The target was a TetR family transcriptional regulator from Actinomycetota, or possibly one domain of it. Its site comprised two helical stretches, largely nonpolar but carrying a glutamate and threonines, and a neighbouring proline-rich loop.

Target sequence: MLLAHALALAEARSAVAALADAANTEAASIEYERVLLQLDWLHHGIAPGITPPPQEARDVLFGIAETAIVTLGGFGVDPLELELVQDMLLAARESDRS

Starting antibody Fv: VH: QVQLQESGPGLVKPSETLSLTCTVSGFTSSVYFDHWVRQAPGKGLEWLGVINSDLLISYNTPFTSRLTISVDTSKNQFSLKLSSVTAADTAVYYCARVEPPQSDHWGQGTLVTVSS VL: EIVLTQSPDFQSVTPKEKVTITCRASQSVIFNLHWYQQKPDQSPKLLIKHISFLQSGIPSRFSGSGSGTDFTLTINSLEAEDAATYYCQQTQSNIVTFGQGTKLEIK

Backbone model:
């Protein structure tokens, strides 16, 4: 795996994990965890790292997650699979806005 | 929180090897990217290379034959060795740790002078 | 290698004015364009990550915009403490690069 790919994946996974931890409800948290599982599936199962508590607002974390997921398209991740991840991320955010 | 400090000799003779260590303190994420960046006097920032928590390495192209970045995880340290130095390698050397998604921590920098 | 070209190299500015610094990439960096501030004799400090996301503790007068290859750092109502050199950085490539820097001085 290229180092830039590893960075993009780490940014996506860590931002989504922070969103799951900061989610207003358990249901929203689970939706974000589903995004993590899908990212891991696309990368053949990467063990989760320890992440510090989120320091940033959820809108900033969502922006980081979104941009990092788009970046994965530059490293040969299937565009249809990325579109699914993006749709799942948006659905998780909509669940968290309630 | 996370603190980084560069250490090593401030003076290195031409043709010798510049060797620096960055010591990281404070508990951090298990996912991180450790960089070396330098800045010649009065000049801009020049990225040298990176090693991540999975031991993946990337070096800036001009340095691939001379630069080695390594880690000692038992001491929470990462190191830089630059061989065959010349006066052009005189710079302030910074270490930095990026912890996704947003954390970015820099050492204070250490001046290394290459002179006879 | 992705080359980042900043404009201007140097600007002398009056307090409370709006300042715009541009960064142009030689190829698309998608969203992986970041801005650093460096004051004299200090380490670089991250201001903005991923084009537009302000770091915690950075004043709201700083903002970033752009896409693909053309990016802008804006300081809305310059303060004296903003006298520094500003660098753009890209992390899209396996080899990270910085722009050449833009030095701001107070008139």
């Amino acid at each position: 795996m290229l180092l830039a790919h590893a960075l993009a994946l780490a940014e996506a996974r860590s931002a989504v994990a922070a969103l799951a931890d900061a989610a207003n409800t358990e249901a929203a948290s689970i939706e974000y965890e589903r995004v993590l599982l899908q990212l891991d599936w696309l990368h053949h199962g990467i063990a989760p790292g320890i992440t510090p508590p989120p320091q940033e607002a959820r809108d900033v974390l969502f922006g980081i997650a979104e941009t990092a997921i788009v970046t994965l398209g530059g490293f040969g991740v299937d565009p249809l699979e990325l579109e699914l991840v993006q749709d799942m991320l948006l659905a998780a955010r909509e669940s968290d806005r309630s | 929180q996370v603190q980084l400090q560069e250490s090593g000799p401030g003076l290195v003779k031409p043709s010798e090897t510049l060797s620096l260590t960055c010591t990281v303190s404070g508990f951090t994420s298990s996912v991180y990217f450790d960089h070396w960046v330098r800045q010649a006097p009065g000049k801009g920032l020049e990225w040298l290379g990176v090693i991540n928590s999975d031991l993946l390495i990337s070096y800036n192209t001009p340095f691939t034959s001379r630069l080695t970045i390594s880690v000692d995880t038992s001491k929470n340290q990462f190191s830089l060795k630059l061989s065959s130095v010349t006066a052009a390698d005189t710079a302030v050397y910074y270490c930095a740790r990026v912890e996704p998604p947003q954390s970015d921590h820099w050492g204070q920098g250490t001046l290394v002078t290459v002179s006879s | 290698e992705i080359v980042l070209t900043q404009s201007p190299d140097f600007q002398s500015v009056t307090p409370k004015e709006k300042v715009t610094i541009t960064c142009r990439a030689s190829q698309s960096v998608i969203f992986n364009l970041h801005w650093y501030q460096q004051k004299p004799d200090q380490s670089p400090k991250l201001l903005i990550k991923h084009i537009s996301f302000l770091q915690s503790g950075i004043p709201s007068r700083f903002s970033g915009s752009g896409s693909g290859t053309d990016f802008t750092l804006t300081i809305n109502s310059l303060e004296a403490e903003d006298a520094a050199t500003y660098y753009c950085q890209q992390t899209q490539s396996n080899i990270v690069t910085f722009g050449q820097g833009t030095k701001l001085e107070i008139k």

HC and LC mark the binder's heavy and light chains, each numbered sequentially. All structures and effects came from computational prediction, and none was measured.

## Trial 1: LC 50

The substitution LC H50T replaced a histidine that hydrogen-bonded to target Glu11 and rested against Ile64. It was predicted to impair binding severely. No reliable complex emerged, perhaps because threonine was too short to bridge the two helical stretches.

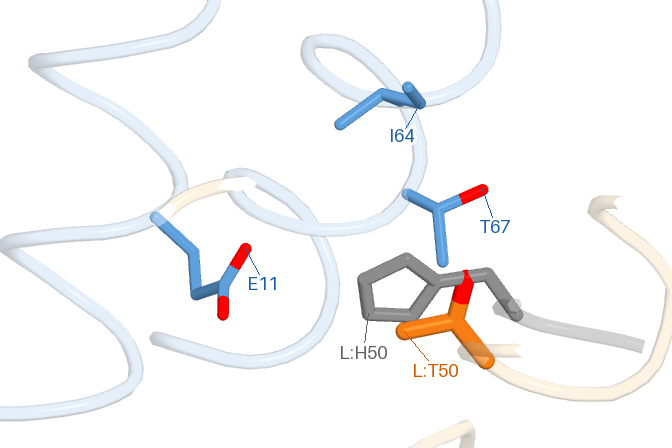
LC H50T, with the old side chain gray, the new one orange, and target Glu11, Ile64 and Thr67 blue. Dashes in these pictures mark polar contacts in a single prediction; some don't hold up in repeat predictions, and the text doesn't count them.

## Trial 2: LC 94

LC N94D changed an asparagine that touched target Leu3 and hydrogen-bonded to the backbone of Leu3 and Ala4. Predicted binding improved, and the variant became the parent sequence. Aspartate kept those contacts and added target Leu2. Its negative charge probably suited the exposed backbone NH groups at the start of a helix.

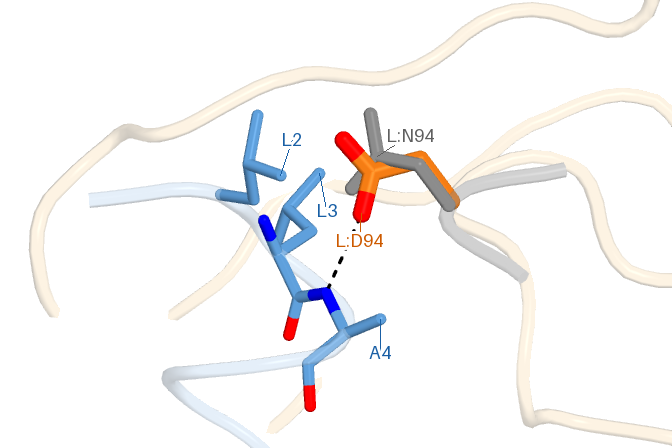
LC N94D beside target Leu2, Leu3 and Ala4.

## Trial 3: HC 58, LC 53 and 93

HC S58F, LC F53Y and LC S93T came together. The HC and LC serines had grazed target Leu3 and Ala4, respectively, while the phenylalanine covered Val60, Gly63, Ile64 and Thr67. The set was predicted to impair binding greatly.

LC Tyr53 retained only target Gly63, possibly because its hydroxyl fitted the nonpolar patch poorly. HC Phe58 reached target Leu2 and Leu3, but HC Asn52 and Leu56 lost Leu3, suggesting crowding.

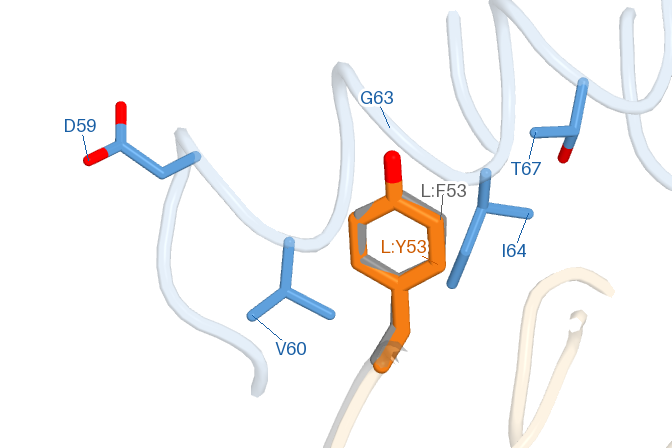
LC F53Y near target Val60, Gly63, Ile64 and Thr67.

## Trial 4: HC 102 to 104

HC Q102N, S103K and D104E altered a loosely engaged stretch: the glutamine brushed target Pro52 and Glu56, the serine brushed Glu56, and the aspartate had no stable partner. Together they were predicted to improve binding, and all entered the parent sequence.

HC Asn102 hydrogen-bonded to target Glu56 and packed against it and Ile64, while LC Ser56 gained a backbone hydrogen bond to that glutamate. HC Lys103 only skimmed target Pro53 and HC Glu104 stayed free, making position 102 the likeliest contributor, though it was not isolated.

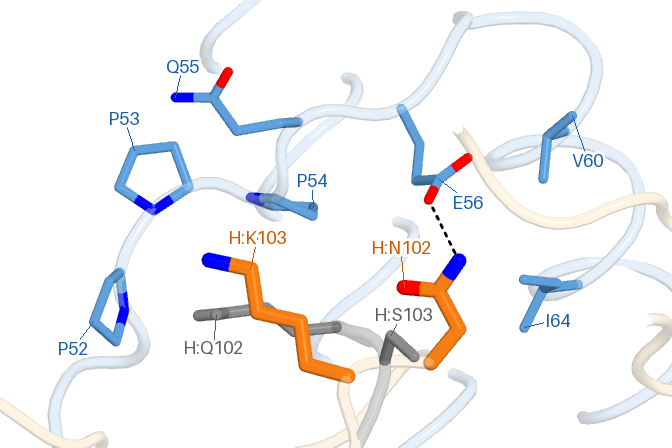
HC Q102N and S103K with target Pro53, Glu56 and Ile64.

## Trial 5: LC 53

LC F53R exchanged the ring lying on target Gly63 and Thr67 for a flexible, charged side chain. Binding was predicted to be sharply impaired. Arginine touched target Ile64 instead, and packing against Pro52 and Glu56 was lost elsewhere. A flat ring probably covered the shallow surface at the glycine better.

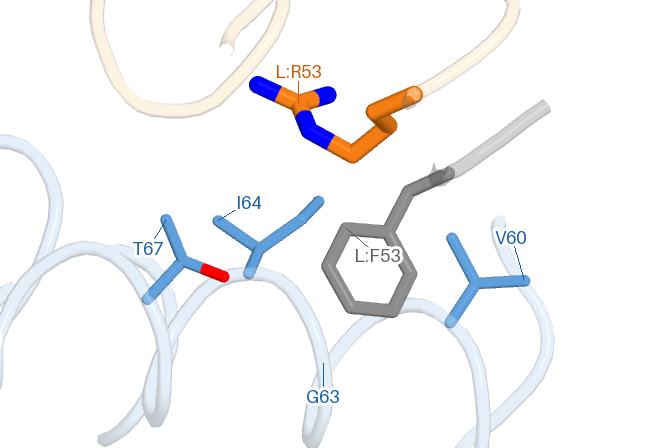
LC F53R facing target Gly63, Ile64 and Thr67.

## Trial 6: HC 52 and 102, LC 54

This trial combined HC N52V, HC N102I and LC L54N. Beforehand, HC Asn52 touched target Leu3, HC Asn102 engaged Glu56 and Ile64, and LC Leu54 grazed Glu56 and Val60. The combination was predicted to impair binding.

Isoleucine preserved the packing without the hydrogen bond, the other two positions disengaged, and LC His50 lost target Thr67. Any of these losses could have contributed.

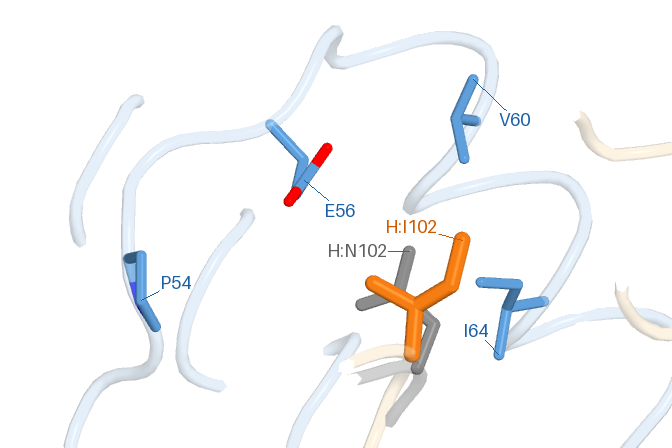
HC N102I alongside target Glu56 and Ile64.

## Trial 7: HC 56, LC 56 and 91

HC L56M, LC S56R and LC T91L replaced residues contacting target Leu3, Glu56 and Leu7, respectively. Predicted binding was impaired.

Methionine added target Ala6 and leucine kept Leu7, but arginine traded the Glu56 hydrogen bond for one to the Gln55 backbone. These contacts did not clearly explain the decline.

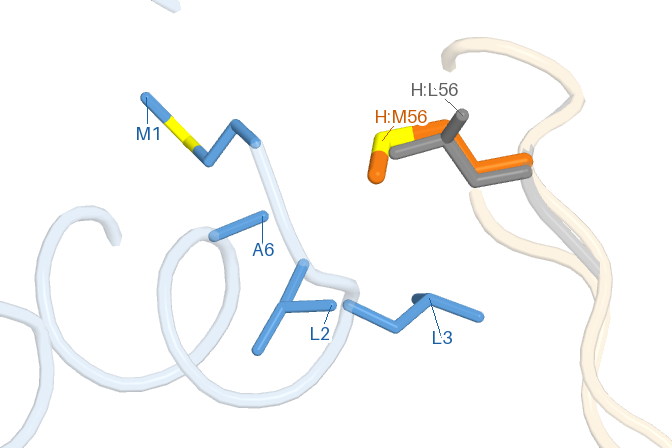
HC L56M near target Leu3 and Ala6.

## Trial 8: LC 94

LC D94N reverted the aspartate that engaged target Leu2, Leu3 and Ala4. The reversal was predicted to impair binding. Asparagine kept the backbone hydrogen bonds but lost packing against Leu3, again suggesting that a charged acceptor suited this helix end better.

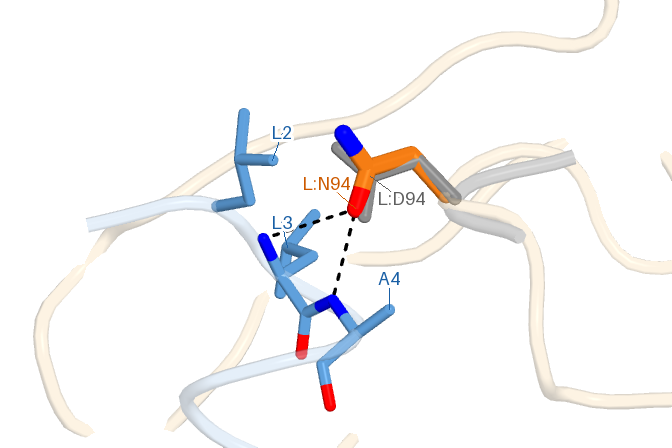
LC D94N with target Leu2, Leu3 and Ala4.

## Trial 9: HC 103 and 104, LC 92

HC K103G and E104Q accompanied LC Q92L. The lysine had skimmed target Pro53, the glutamate had no lasting contact, and the glutamine brushed Ala4, Thr71 and Phe75. Predicted binding was essentially unchanged, so the parent sequence stayed.

LC Leu92 settled against target Phe75 and LC Ile30 against Thr71, without evident net benefit. Neither HC position engaged the target.

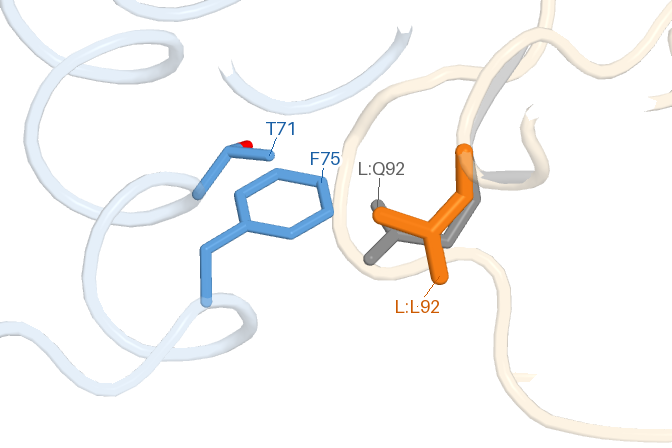
LC Q92L beside target Thr71 and Phe75.

## Trial 10: HC 103, LC 51 and 92

HC K103G and LC Q92L, at the same lightly touching positions, were now joined by LC I51V, where isoleucine lacked a stable contact. The prediction was again about level with the parent sequence, which was retained. LC Leu92 merely grazed the target and the other two made no steady contact, consistent with peripheral roles.

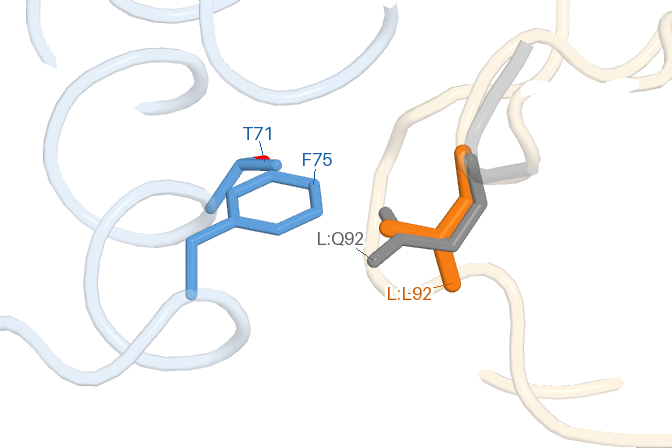
LC Q92L and target Thr71 and Phe75.

## Trial 11: HC 31

HC V31L lengthened a side chain resting on target Pro48. It left predicted binding much the same and was not kept. Leucine touched target Ala10 instead, apparently exchanging one small nonpolar contact for another.

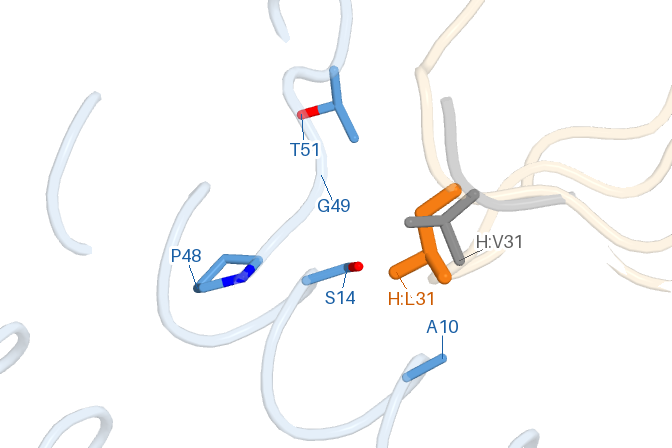
HC V31L with target Ala10 and Pro48.

## Trial 12: HC 30, LC 31 and 53

HC S30Y was combined with LC F31N and F53T. The serine had hydrogen-bonded to the target Ile50 backbone, LC Phe31 covered target Thr67 and Val70, and LC Phe53 covered Gly63 and Thr67. These substitutions were predicted to impair binding.

LC Asn31 hydrogen-bonded to target Thr71, but the tyrosine and threonine found no stable partners. The new bond probably could not repay the lost ring packing and loop attachment.

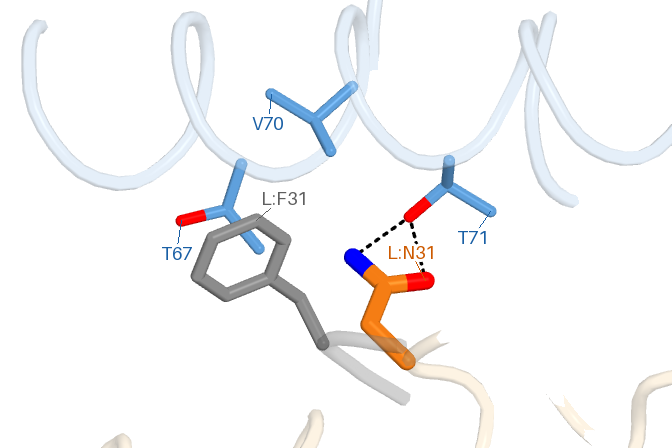
LC F31N near target Thr67, Val70 and Thr71.

## Trial 13: HC 102 and 103, LC 92

HC N102V, HC K103S and LC Q92L replaced the asparagine engaging target Glu56 and Ile64, the lysine near Pro53, and the glutamine near Phe75. Binding was predicted to improve, and this became the parent sequence.

Valine kept the packing without the hydrogen bond. LC Lys49 and His50 gained target Ile64, LC Leu92 met Phe75, and LC Ile30 met Thr71. Since Q92L had appeared in neutral variants, closer packing around Ile64 was a plausible cause, although no substitution was isolated.

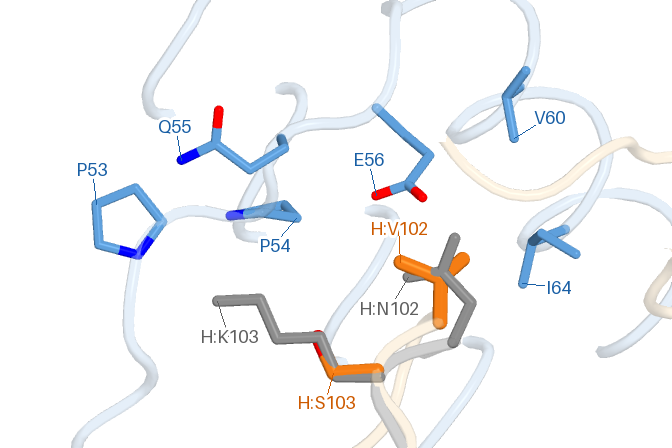
HC N102V and K103S with target Pro53, Glu56 and Ile64.

## Trial 14: HC 29, LC 31 and 56

HC S29A, LC F31I and LC S56T changed, respectively, a hydrogen bond donor to the target Ile50 backbone, the ring on Thr67 and Val70, and a partner of Glu56. A large impairment of binding was predicted.

Alanine touched target Thr51 but lost the hydrogen bond, isoleucine lost Val70, and nearby packing on Thr71 and Phe75 disappeared. These losses apparently outweighed threonine's added bond to Glu56.

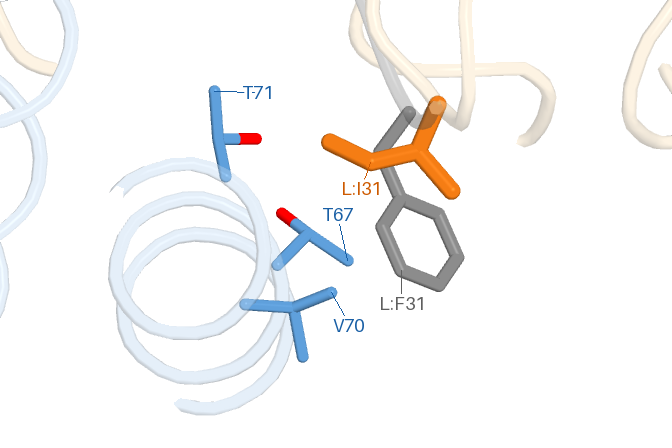
LC F31I facing target Thr67, Val70 and Thr71.

## Trial 15: LC 91, 92 and 94

LC T91V, L92S and D94N altered one loop. Its threonine had grazed target Ala4 and Leu7, its leucine touched Phe75, and its aspartate held the Leu3 and Ala4 backbone. The trio was predicted to impair binding severely.

No dependable arrangement was obtained. D94N had been unfavourable alone, and removing the leucine may have compounded it.

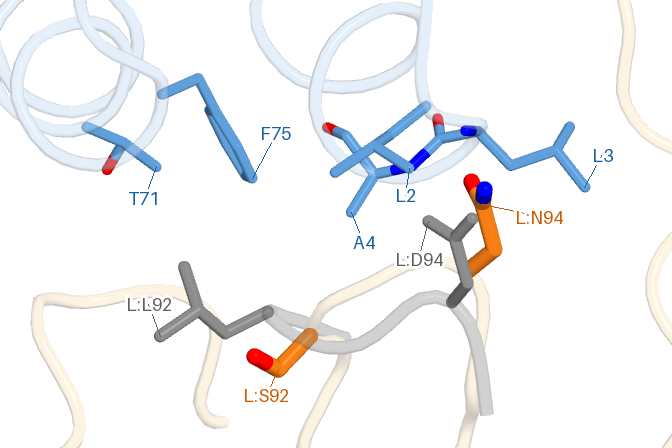
LC D94N and L92S, overlaid on the parent's pose, with target Leu3, Ala4 and Phe75.

## Trial 16: HC 56, LC 91 and 94

HC L56I, LC T91I and LC D94M replaced the leucine on target Leu3, the threonine near Ala4 and Leu7, and the backbone-binding aspartate. Predicted binding was heavily impaired.

The complex was too uncertain to assign contacts. Methionine probably could not reproduce aspartate's hydrogen bonds, though either isoleucine might also have fitted poorly.

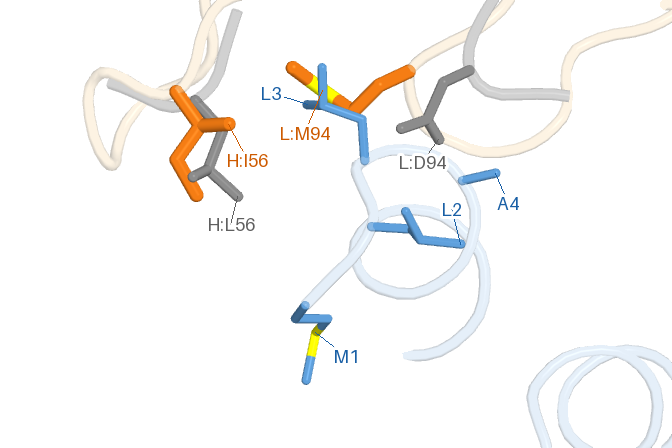
LC D94M and HC L56I, overlaid on the parent's pose, with target Leu2, Leu3 and Ala4.

## The resulting design and the target's preferences

The trial 13 variant ranked highest, with predicted binding far better than the start. It carried HC Q102V and D104E, and LC Q92L and N94D.

Its sequence: VH: QVQLQESGPGLVKPSETLSLTCTVSGFTSSVYFDHWVRQAPGKGLEWLGVINSDLLISYNTPFTSRLTISVDTSKNQFSLKLSSVTAADTAVYYCARVEPPVSEHWGQGTLVTVSS VL: EIVLTQSPDFQSVTPKEKVTITCRASQSVIFNLHWYQQKPDQSPKLLIKHISFLQSGIPSRFSGSGSGTDFTLTINSLEAEDAATYYCQQTLSDIVTFGQGTKLEIK

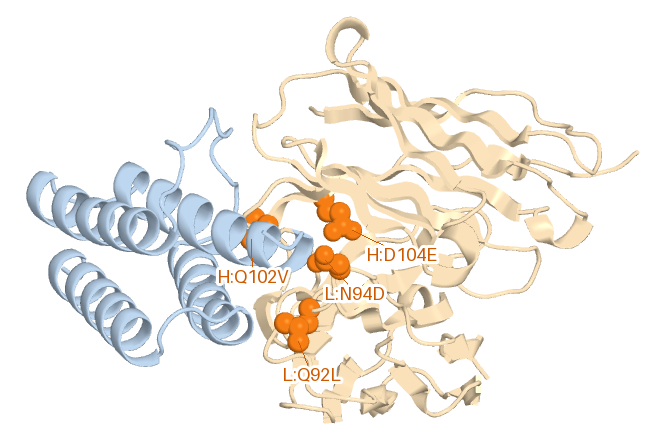
The final complex, with the target pale blue, the binder pale orange, and side chains differing from the start as orange spheres.

The predictions most clearly favoured three residues tested individually: LC His50 against target Glu11, Ile64 and Thr67; LC Phe53 on the patch around target Gly63; and LC Asp94 at the backbone of target Leu3 and Ala4.

Combined substitutions gave less direct support for compact HC Val102 beside target Ile64, aromatic LC Phe31 over Thr67 and Val70, and small polar HC Ser29 and Ser30 at the Ile50 backbone. HC Phe33, Pro100 and Pro101 supplied nonpolar packing, and LC Lys49 a salt bridge to target Glu11, but these were never varied. HC 31, 103 and 104 appeared tolerant.

The predictions argued against shortening LC His50, neutralising LC Asp94, replacing either LC phenylalanine at 31 or 53 and, more tentatively, crowding target Leu3.